# Nanobody substitutions against a bacterial DUF7673 domain-containing protein

Target, a bacterial DUF7673 domain-containing protein or possibly one domain of it: MEDRVRFALEKLLNVAHGDTGQSRRVGNFLLAWWNAGVHGGFDLTDLADLDREICEDIITIFTFIAREETLSYPNAYKPEIIQIIRRWRPHVEID

Starting nanobody: QVQLVESGGGLVQPGGSLRLSCAASGFTFSDYSMTWVRQAPGKGPEWIATIYYSGFAFYDDSTKGRFTISRDNAKNTLYLQMTSLKPEDTALYYCAKRGDSIYADDEDLYAYRGPGTQVTVSS

Co-folded model of the target and the binder:
Amino acid sequence: MEDRVRFALEKLLNVAHGDTGQSRRVGNFLLAWWNAGVHGGFDLTDLADLDREICEDIITIFTFIAREETLSYPNAYKPEIIQIIRRWRPHVEID
Amino acid sequence: QVQLVESGGGLVQPGGSLRLSCAASGFTFSDYSMTWVRQAPGKGPEWIATIYYSGFAFYDDSTKGRFTISRDNAKNTLYLQMTSLKPEDTALYYCAKRGDSIYADDEDLYAYRGPGTQVTVSS
């Protein structure tokens, strides 16, 4: 794991915590990684509605996920993910 | 080796304020997210807040607006400013360093932590 991936993830989590349309789209991306079966997938056309800097951070994460030999979830960021779920999936029960 | 030492706890009346500190050593403090967690007797650990290397902070809803997490990278110190304290805030408060991996198990989520400082809110 590299500082680049950790910093990109933290920047995306900060964006997703906000209250804008970009915040919602980044939330959708992170939750698709966390558990798409529960939270839904990420619409790739949403990249057109995100700032370039945010898209670069998504590319960093996507590249990291694609190159891992095993399925990998960001469990170290579970408390933040729970806050994102509460914001963008308020009807989903959190266990 | 990672060392975290909390201080600033004590007995305070309801409505009071306390500032907790966490002195960190053994790692590059400014590169890591830092977290405050509390644990009351008979309960599991309760996440309070995390502050990122960049200064952005996330808060649990139960303490949002009353507690403020902050850091001083020059002093390798993490802070928790607590206001409007309530008896339900009584707990052992400890700070935790986020690991290098994004893949921590639930058991390992707070593996890099200090011994904690007791906060007791009572009349």

The site is largely helical. In the starting model, the binder's CDR1 and CDR2 lie along the target helix bearing R6, F7, E10, L13, N14 and H17. CDR3 reaches a hydrophobic patch around target W33 and F64 and follows the target loop from S72 to Y77. Both CDR2 and CDR3 meet target E80, on the helix beyond that loop.

All structures and changes in binding here are computed, not measured. Numbering runs sequentially along each chain and follows no antibody scheme. Each design makes substitutions in the incumbent, the best binder so far, and is compared with it.

## R98Y and D100R

With R98Y and D100R in CDR3, the nanobody is predicted to bind more weakly. Its original R98 forms a salt bridge with target E80, hydrogen-bonds to the target's A76 backbone and rests against Y77, while binder D100 only grazes the surface. The variant has no reliable pose, so a lost charge pair is only a plausible explanation.

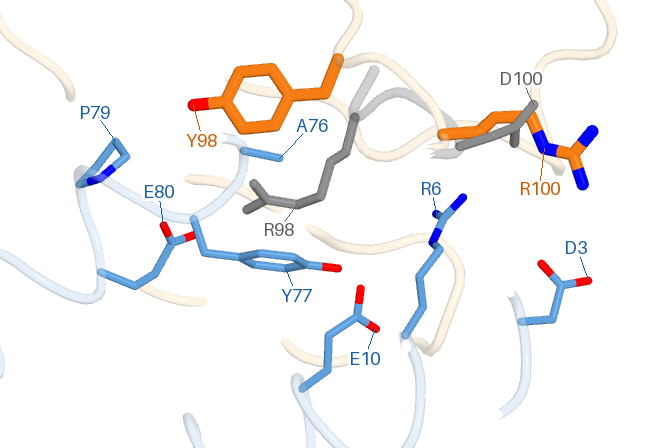
R98Y and D100R near target R6, E10 and E80, with old side chains gray, new ones orange and target residues blue. In every panel, a dashed line is a polar contact in that particular model; some don't hold up in repeat predictions, and the text doesn't count them.

## R98Y and I102T

Pairing R98Y with I102T makes predicted binding far weaker. In the incumbent, CDR3 residue I102 nestles among target L9, W33, F64, P74 and Y77. Smaller, polar threonine probably suits that patch poorly, but the new complex is too uncertain to interpret, and R98 changes too.

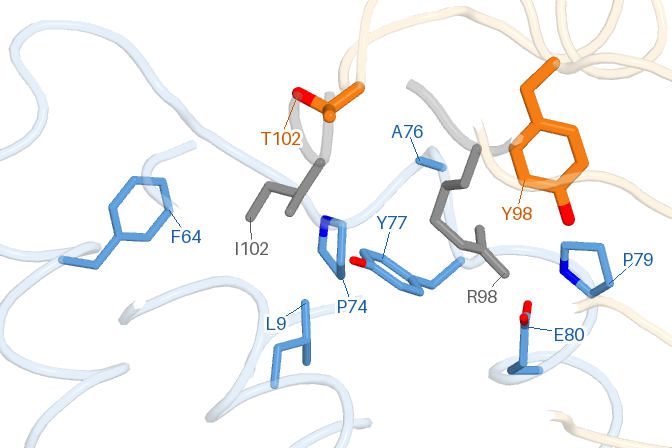
I102T and R98Y with target L9, F64, Y77 and E80.

## Y59A and R98H

Y59A with R98H gives a far poorer predicted binder. CDR2 residue Y59 only brushes target Q83, so suspicion falls on R98H, since histidine is shorter than arginine and mostly neutral. No dependable pose is available to check this.

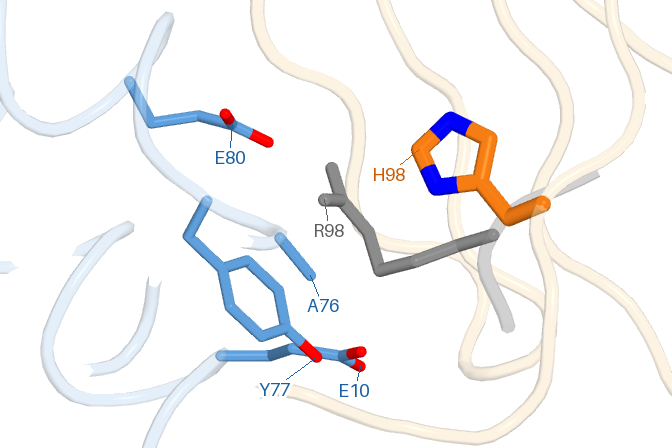
R98H beside target A76, Y77 and E80.

## Y59Q and S101D

The design carrying Y59Q and S101D is predicted to bind more tightly and becomes the incumbent. Its Q59 backbone hydrogen-bonds to target Q83, while position 101 in CDR3 stays peripheral. Binder F58 also gains contact with Q83, and binder R98 adds a salt bridge to target E10, although binder D60 loses its bridge to target R86. The benefit may be indirect, and neither substitution is isolated.

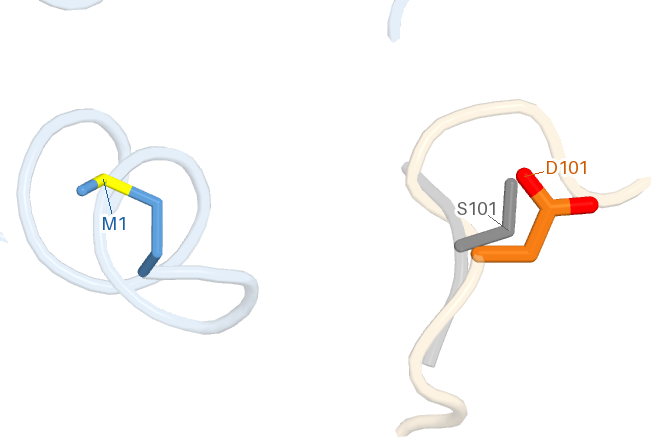
S101D near target M1.

## R98A and Y103F

Predicted binding is far weaker with R98A and Y103F. In CDR3, F103 keeps the tyrosine's packing partners and adds target V5, W33 and P74. Binder A98, however, makes no lasting contact, giving up the salt bridges to target E10 and E80. That loss probably outweighs the broader packing.

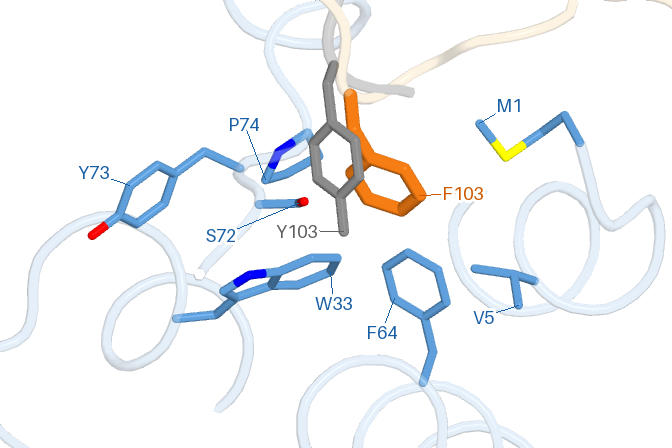
Y103F among target V5, W33, F64 and Y73.

## F58Q

F58Q in CDR2 yields a better predicted binder and is carried forward. Phenylalanine lies against target L13, H17, E80 and Q83; glutamine keeps H17 and hydrogen-bonds to the L13 backbone. Binder S33 and T50 gain hydrogen bonds to target E10 and E80, respectively, as binder Y52 loses its bond to E80. The rearranged polar contacts may repay the lost ring in this setting.

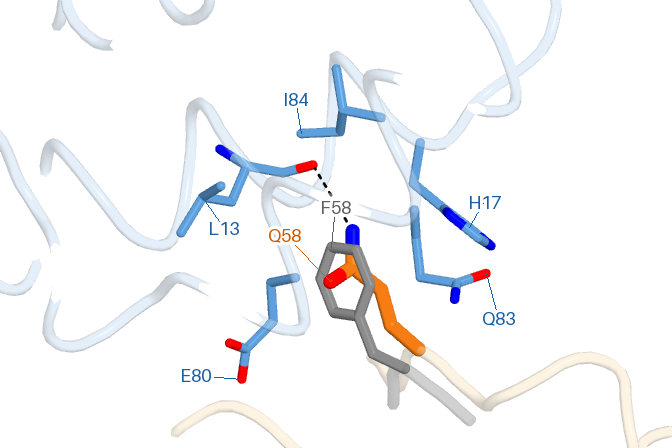
F58Q with target L13, H17, E80 and Q83.

## D31Q and A57Y

D31Q and A57Y leave predicted binding about the same, so the incumbent stays. In CDR1, glutamine removes a negative charge near target D3 while preserving the backbone hydrogen bond to target R6 and contact with F7. CDR2 position 57 has no persistent partner before or after. The apparent repulsion seems to cost little.

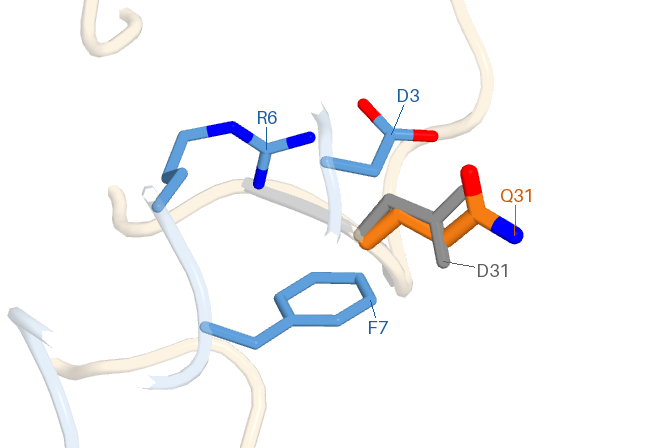
D31Q beside target D3, R6 and F7.

## Y52L

With Y52L alone, the nanobody is predicted to bind far more weakly. The CDR2 tyrosine spans target E10, L13 and N14, whereas leucine misses L13. Binder T50 also stops packing against target E80. With glutamine at binder position 58, the shorter side chain may leave this helix face poorly covered.

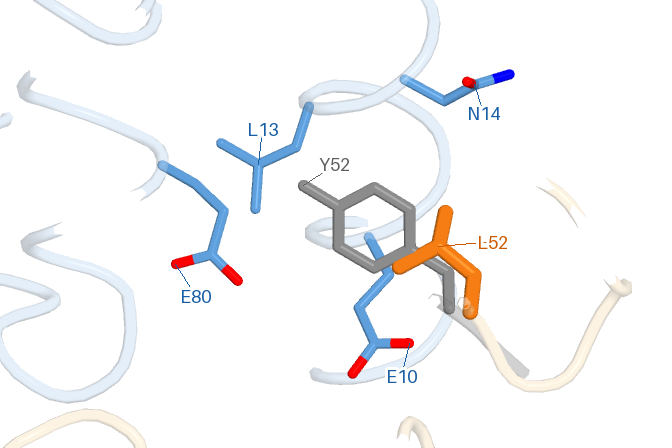
Y52L with target E10, L13, N14 and E80.

## D31I and Y52L

Combining D31I with Y52L produces a far poorer predicted binder. I31 keeps the binder's contacts with target R6 and F7, but L52 reaches only target N14, and binder T50 loses its hydrogen bond to target E80. Removing the charge at position 31 does not rescue the leucine.

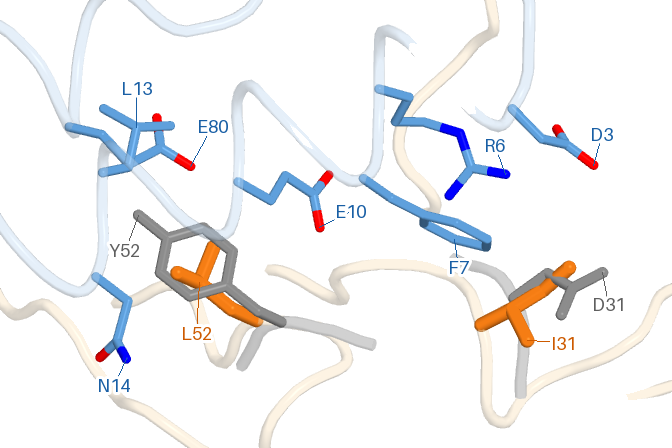
Y52L and D31I with target R6, F7, L13 and N14.

## Y103N

Y103N makes predicted binding far weaker. The tyrosine lies against target F64, S72 and Y73. Asparagine hydrogen-bonds to S72 and the Y73 backbone but no longer packs against F64 or Y73, and binder D106 loses its hydrogen bond to target N75. A broad side chain appears more useful here than added polar bonds.

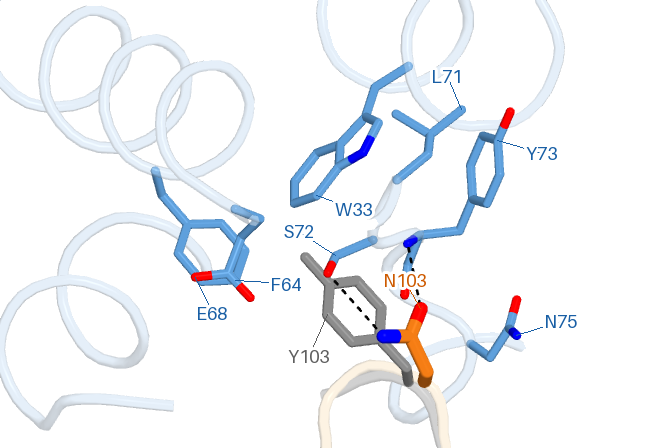
Y103N beside target F64, S72 and Y73.

## A104G and D106N

The CDR3 pair A104G and D106N is predicted to bind far more weakly. Glycine keeps a backbone hydrogen bond to target N75 and adds another to Y73. Binder D106 hydrogen-bonds to N75 and pairs with target K78, whereas neutral N106 holds no stable contact. The missing salt bridge, a more flexible loop, or both could be responsible.

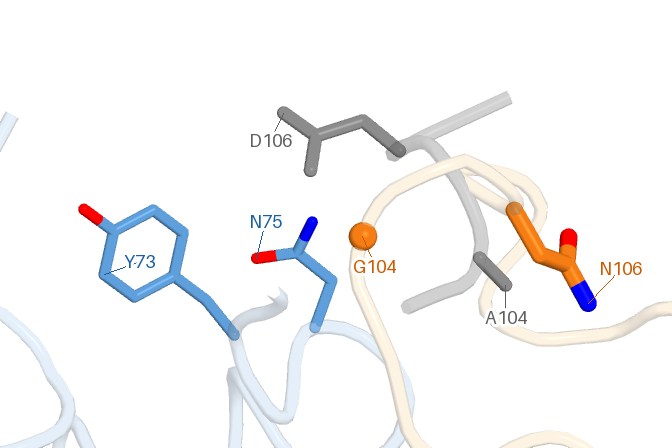
A104G and D106N near target Y73 and N75, with the old binder overlaid on the new pose.

## Y53D

Predicted binding is far weaker after Y53D in CDR2. Tyrosine covers target F7, E10 and K11, while aspartate hardly reaches F7. Contacts also lapse elsewhere, including binder I102 against target P74. Lost aromatic packing is a likely cause, perhaps compounded by placing an acid near target E10.

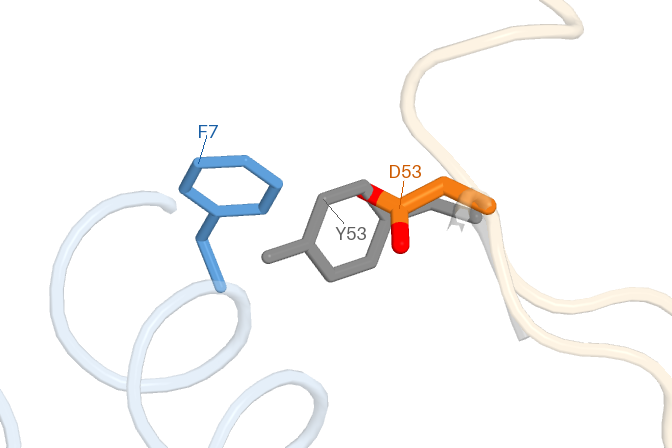
Y53D near target F7, with the old binder overlaid on the new pose.

## F56H and D105S

F56H and D105S give a better predicted binder, which becomes the incumbent. In CDR2, histidine rests against target N14 as phenylalanine does, and CDR3 position 105 remains at the fringe of target N75. Binder D100 gains a backbone hydrogen bond with target M1, while binder I102 and Y103 lose contact with target Y77 and F64, respectively. These contacts do not clearly explain the gain.

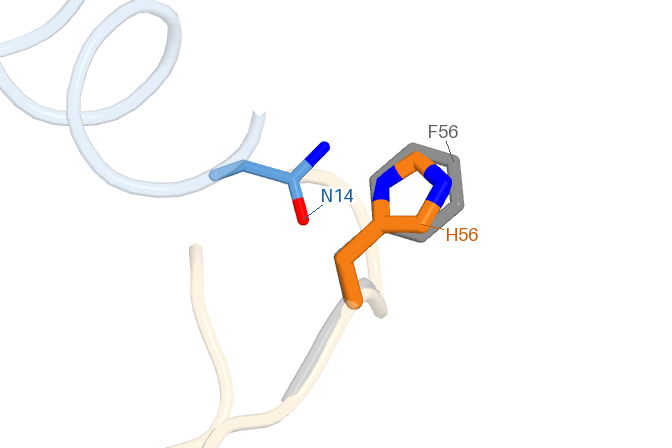
F56H beside target N14.

## Y32F and R98Y

With Y32F and R98Y, the design is predicted to bind far more weakly. Either ring at CDR1 position 32 lies against target R6. Binder Y98 still touches target Y77, but trades the E80 salt bridge for a hydrogen bond and loses the bond to the target's A76 backbone. Position 98 is the likelier source of the penalty.

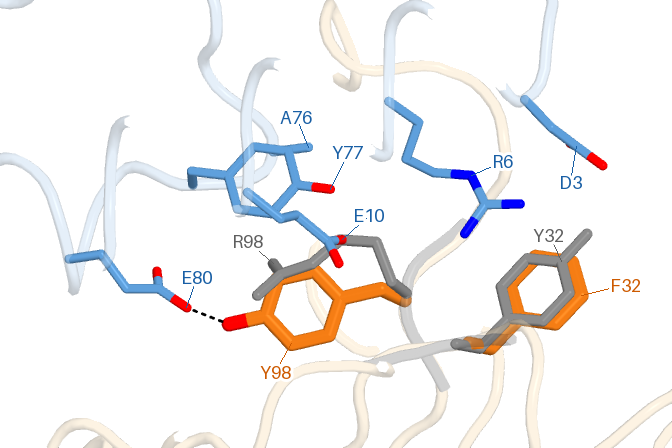
R98Y and Y32F with target R6, A76, Y77 and E80.

## R98H and Y103I

R98H with Y103I makes a far poorer predicted binder. Histidine retains target Y77 but engages neither A76 nor E80. Isoleucine packs against target F64, S72 and Y73, without the tyrosine's hydrogen bond to target E68. Packing largely survives, which points toward the lost polar contacts.

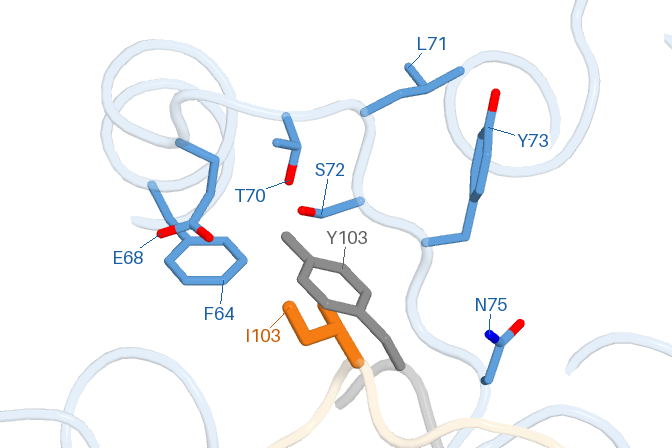
Y103I with target F64, E68, S72 and Y73.

## R98K and L109I

Predicted binding is weaker with R98K and L109I. Lysine reproduces arginine's contacts, including the salt bridge to target E80, while CDR3 position 109 shifts from target A76 to K78 and P79. Keeping the charge may limit the damage. The decline could stem from either substitution, or from binder K64 and D100 approaching like charges at target R87 and D3.

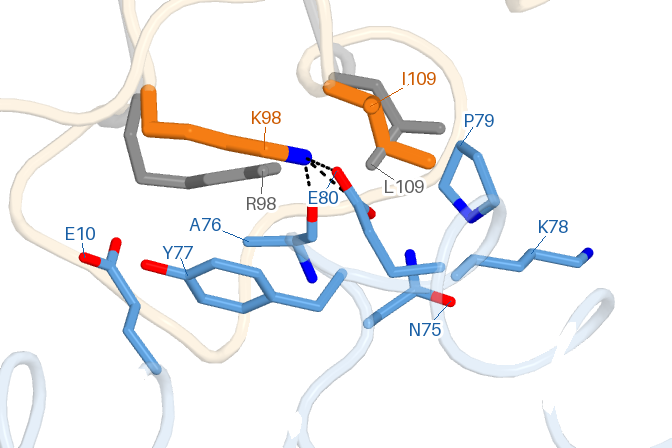
R98K and L109I with target A76, K78, P79 and E80.

## Y52L and Q58F

The design combining Y52L and Q58F is predicted to bind more tightly, and both substitutions are kept. Leucine holds target E10 and N14 but releases L13 and E80. Where binder Q58 touches only target H17 and E80, F58 also covers L13, Q83 and I84. Binder H56 gains hydrogen bonds to target N14 and H17, and the binder's Y53 backbone bonds to target E10.

Y52L carries a large predicted penalty alongside Q58, so the restored ring may compensate by covering target L13. This binder also carries H56 and S105, however, so F58 cannot take sole credit.

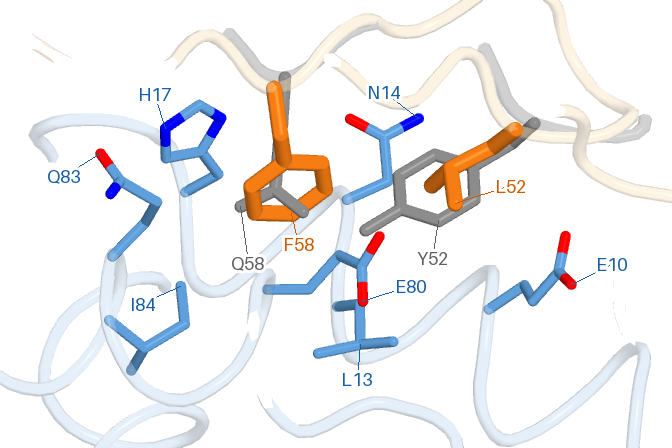
Q58F and Y52L with target L13, H17, E80, Q83 and I84.

## Y52L, F56H, Y59Q, D105S and S101D together

The best design overall carries these five substitutions, with position 58 back at phenylalanine. It is predicted to bind far more tightly than the starting nanobody, and its interface is modelled with confidence.

Final nanobody: QVQLVESGGGLVQPGGSLRLSCAASGFTFSDYSMTWVRQAPGKGPEWIATILYSGHAFQDDSTKGRFTISRDNAKNTLYLQMTSLKPEDTALYYCAKRGDDIYASDEDLYAYRGPGTQVTVSS

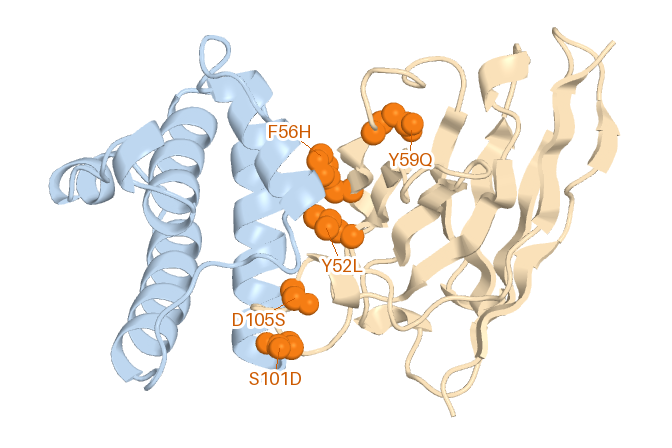
The final complex, with the target pale blue, the binder pale orange and side chains that differ from the start as orange spheres.

## What this target wants from a binder

In CDR3, the predictions favor arginine at 98, bridging target E80 and the A76 backbone. Every design replacing it fares worse, although each includes another substitution. They also favor hydrophobic I102 against target W33 and F64, a large ring at 103 along target S72 and Y73, and an acid at 106 facing target K78. The evidence for 102 and 106 likewise comes from paired substitutions.

In CDR2, the predictions favor tyrosine at 53 against target F7, and an aromatic ring at 52 or 58 to cover target L13. Those two positions are best chosen together. The strongest predicted combination is L52 with F58, accompanied by H56 bonding to target N14 and H17.

The changes to avoid, on these predictions, are removing the charge at binder 98 or 106, placing small polar residues at 53, 102 or 103, and giving up the rings at both 52 and 58. Relieving the like-charge contact at binder 31 brings no evident predicted benefit.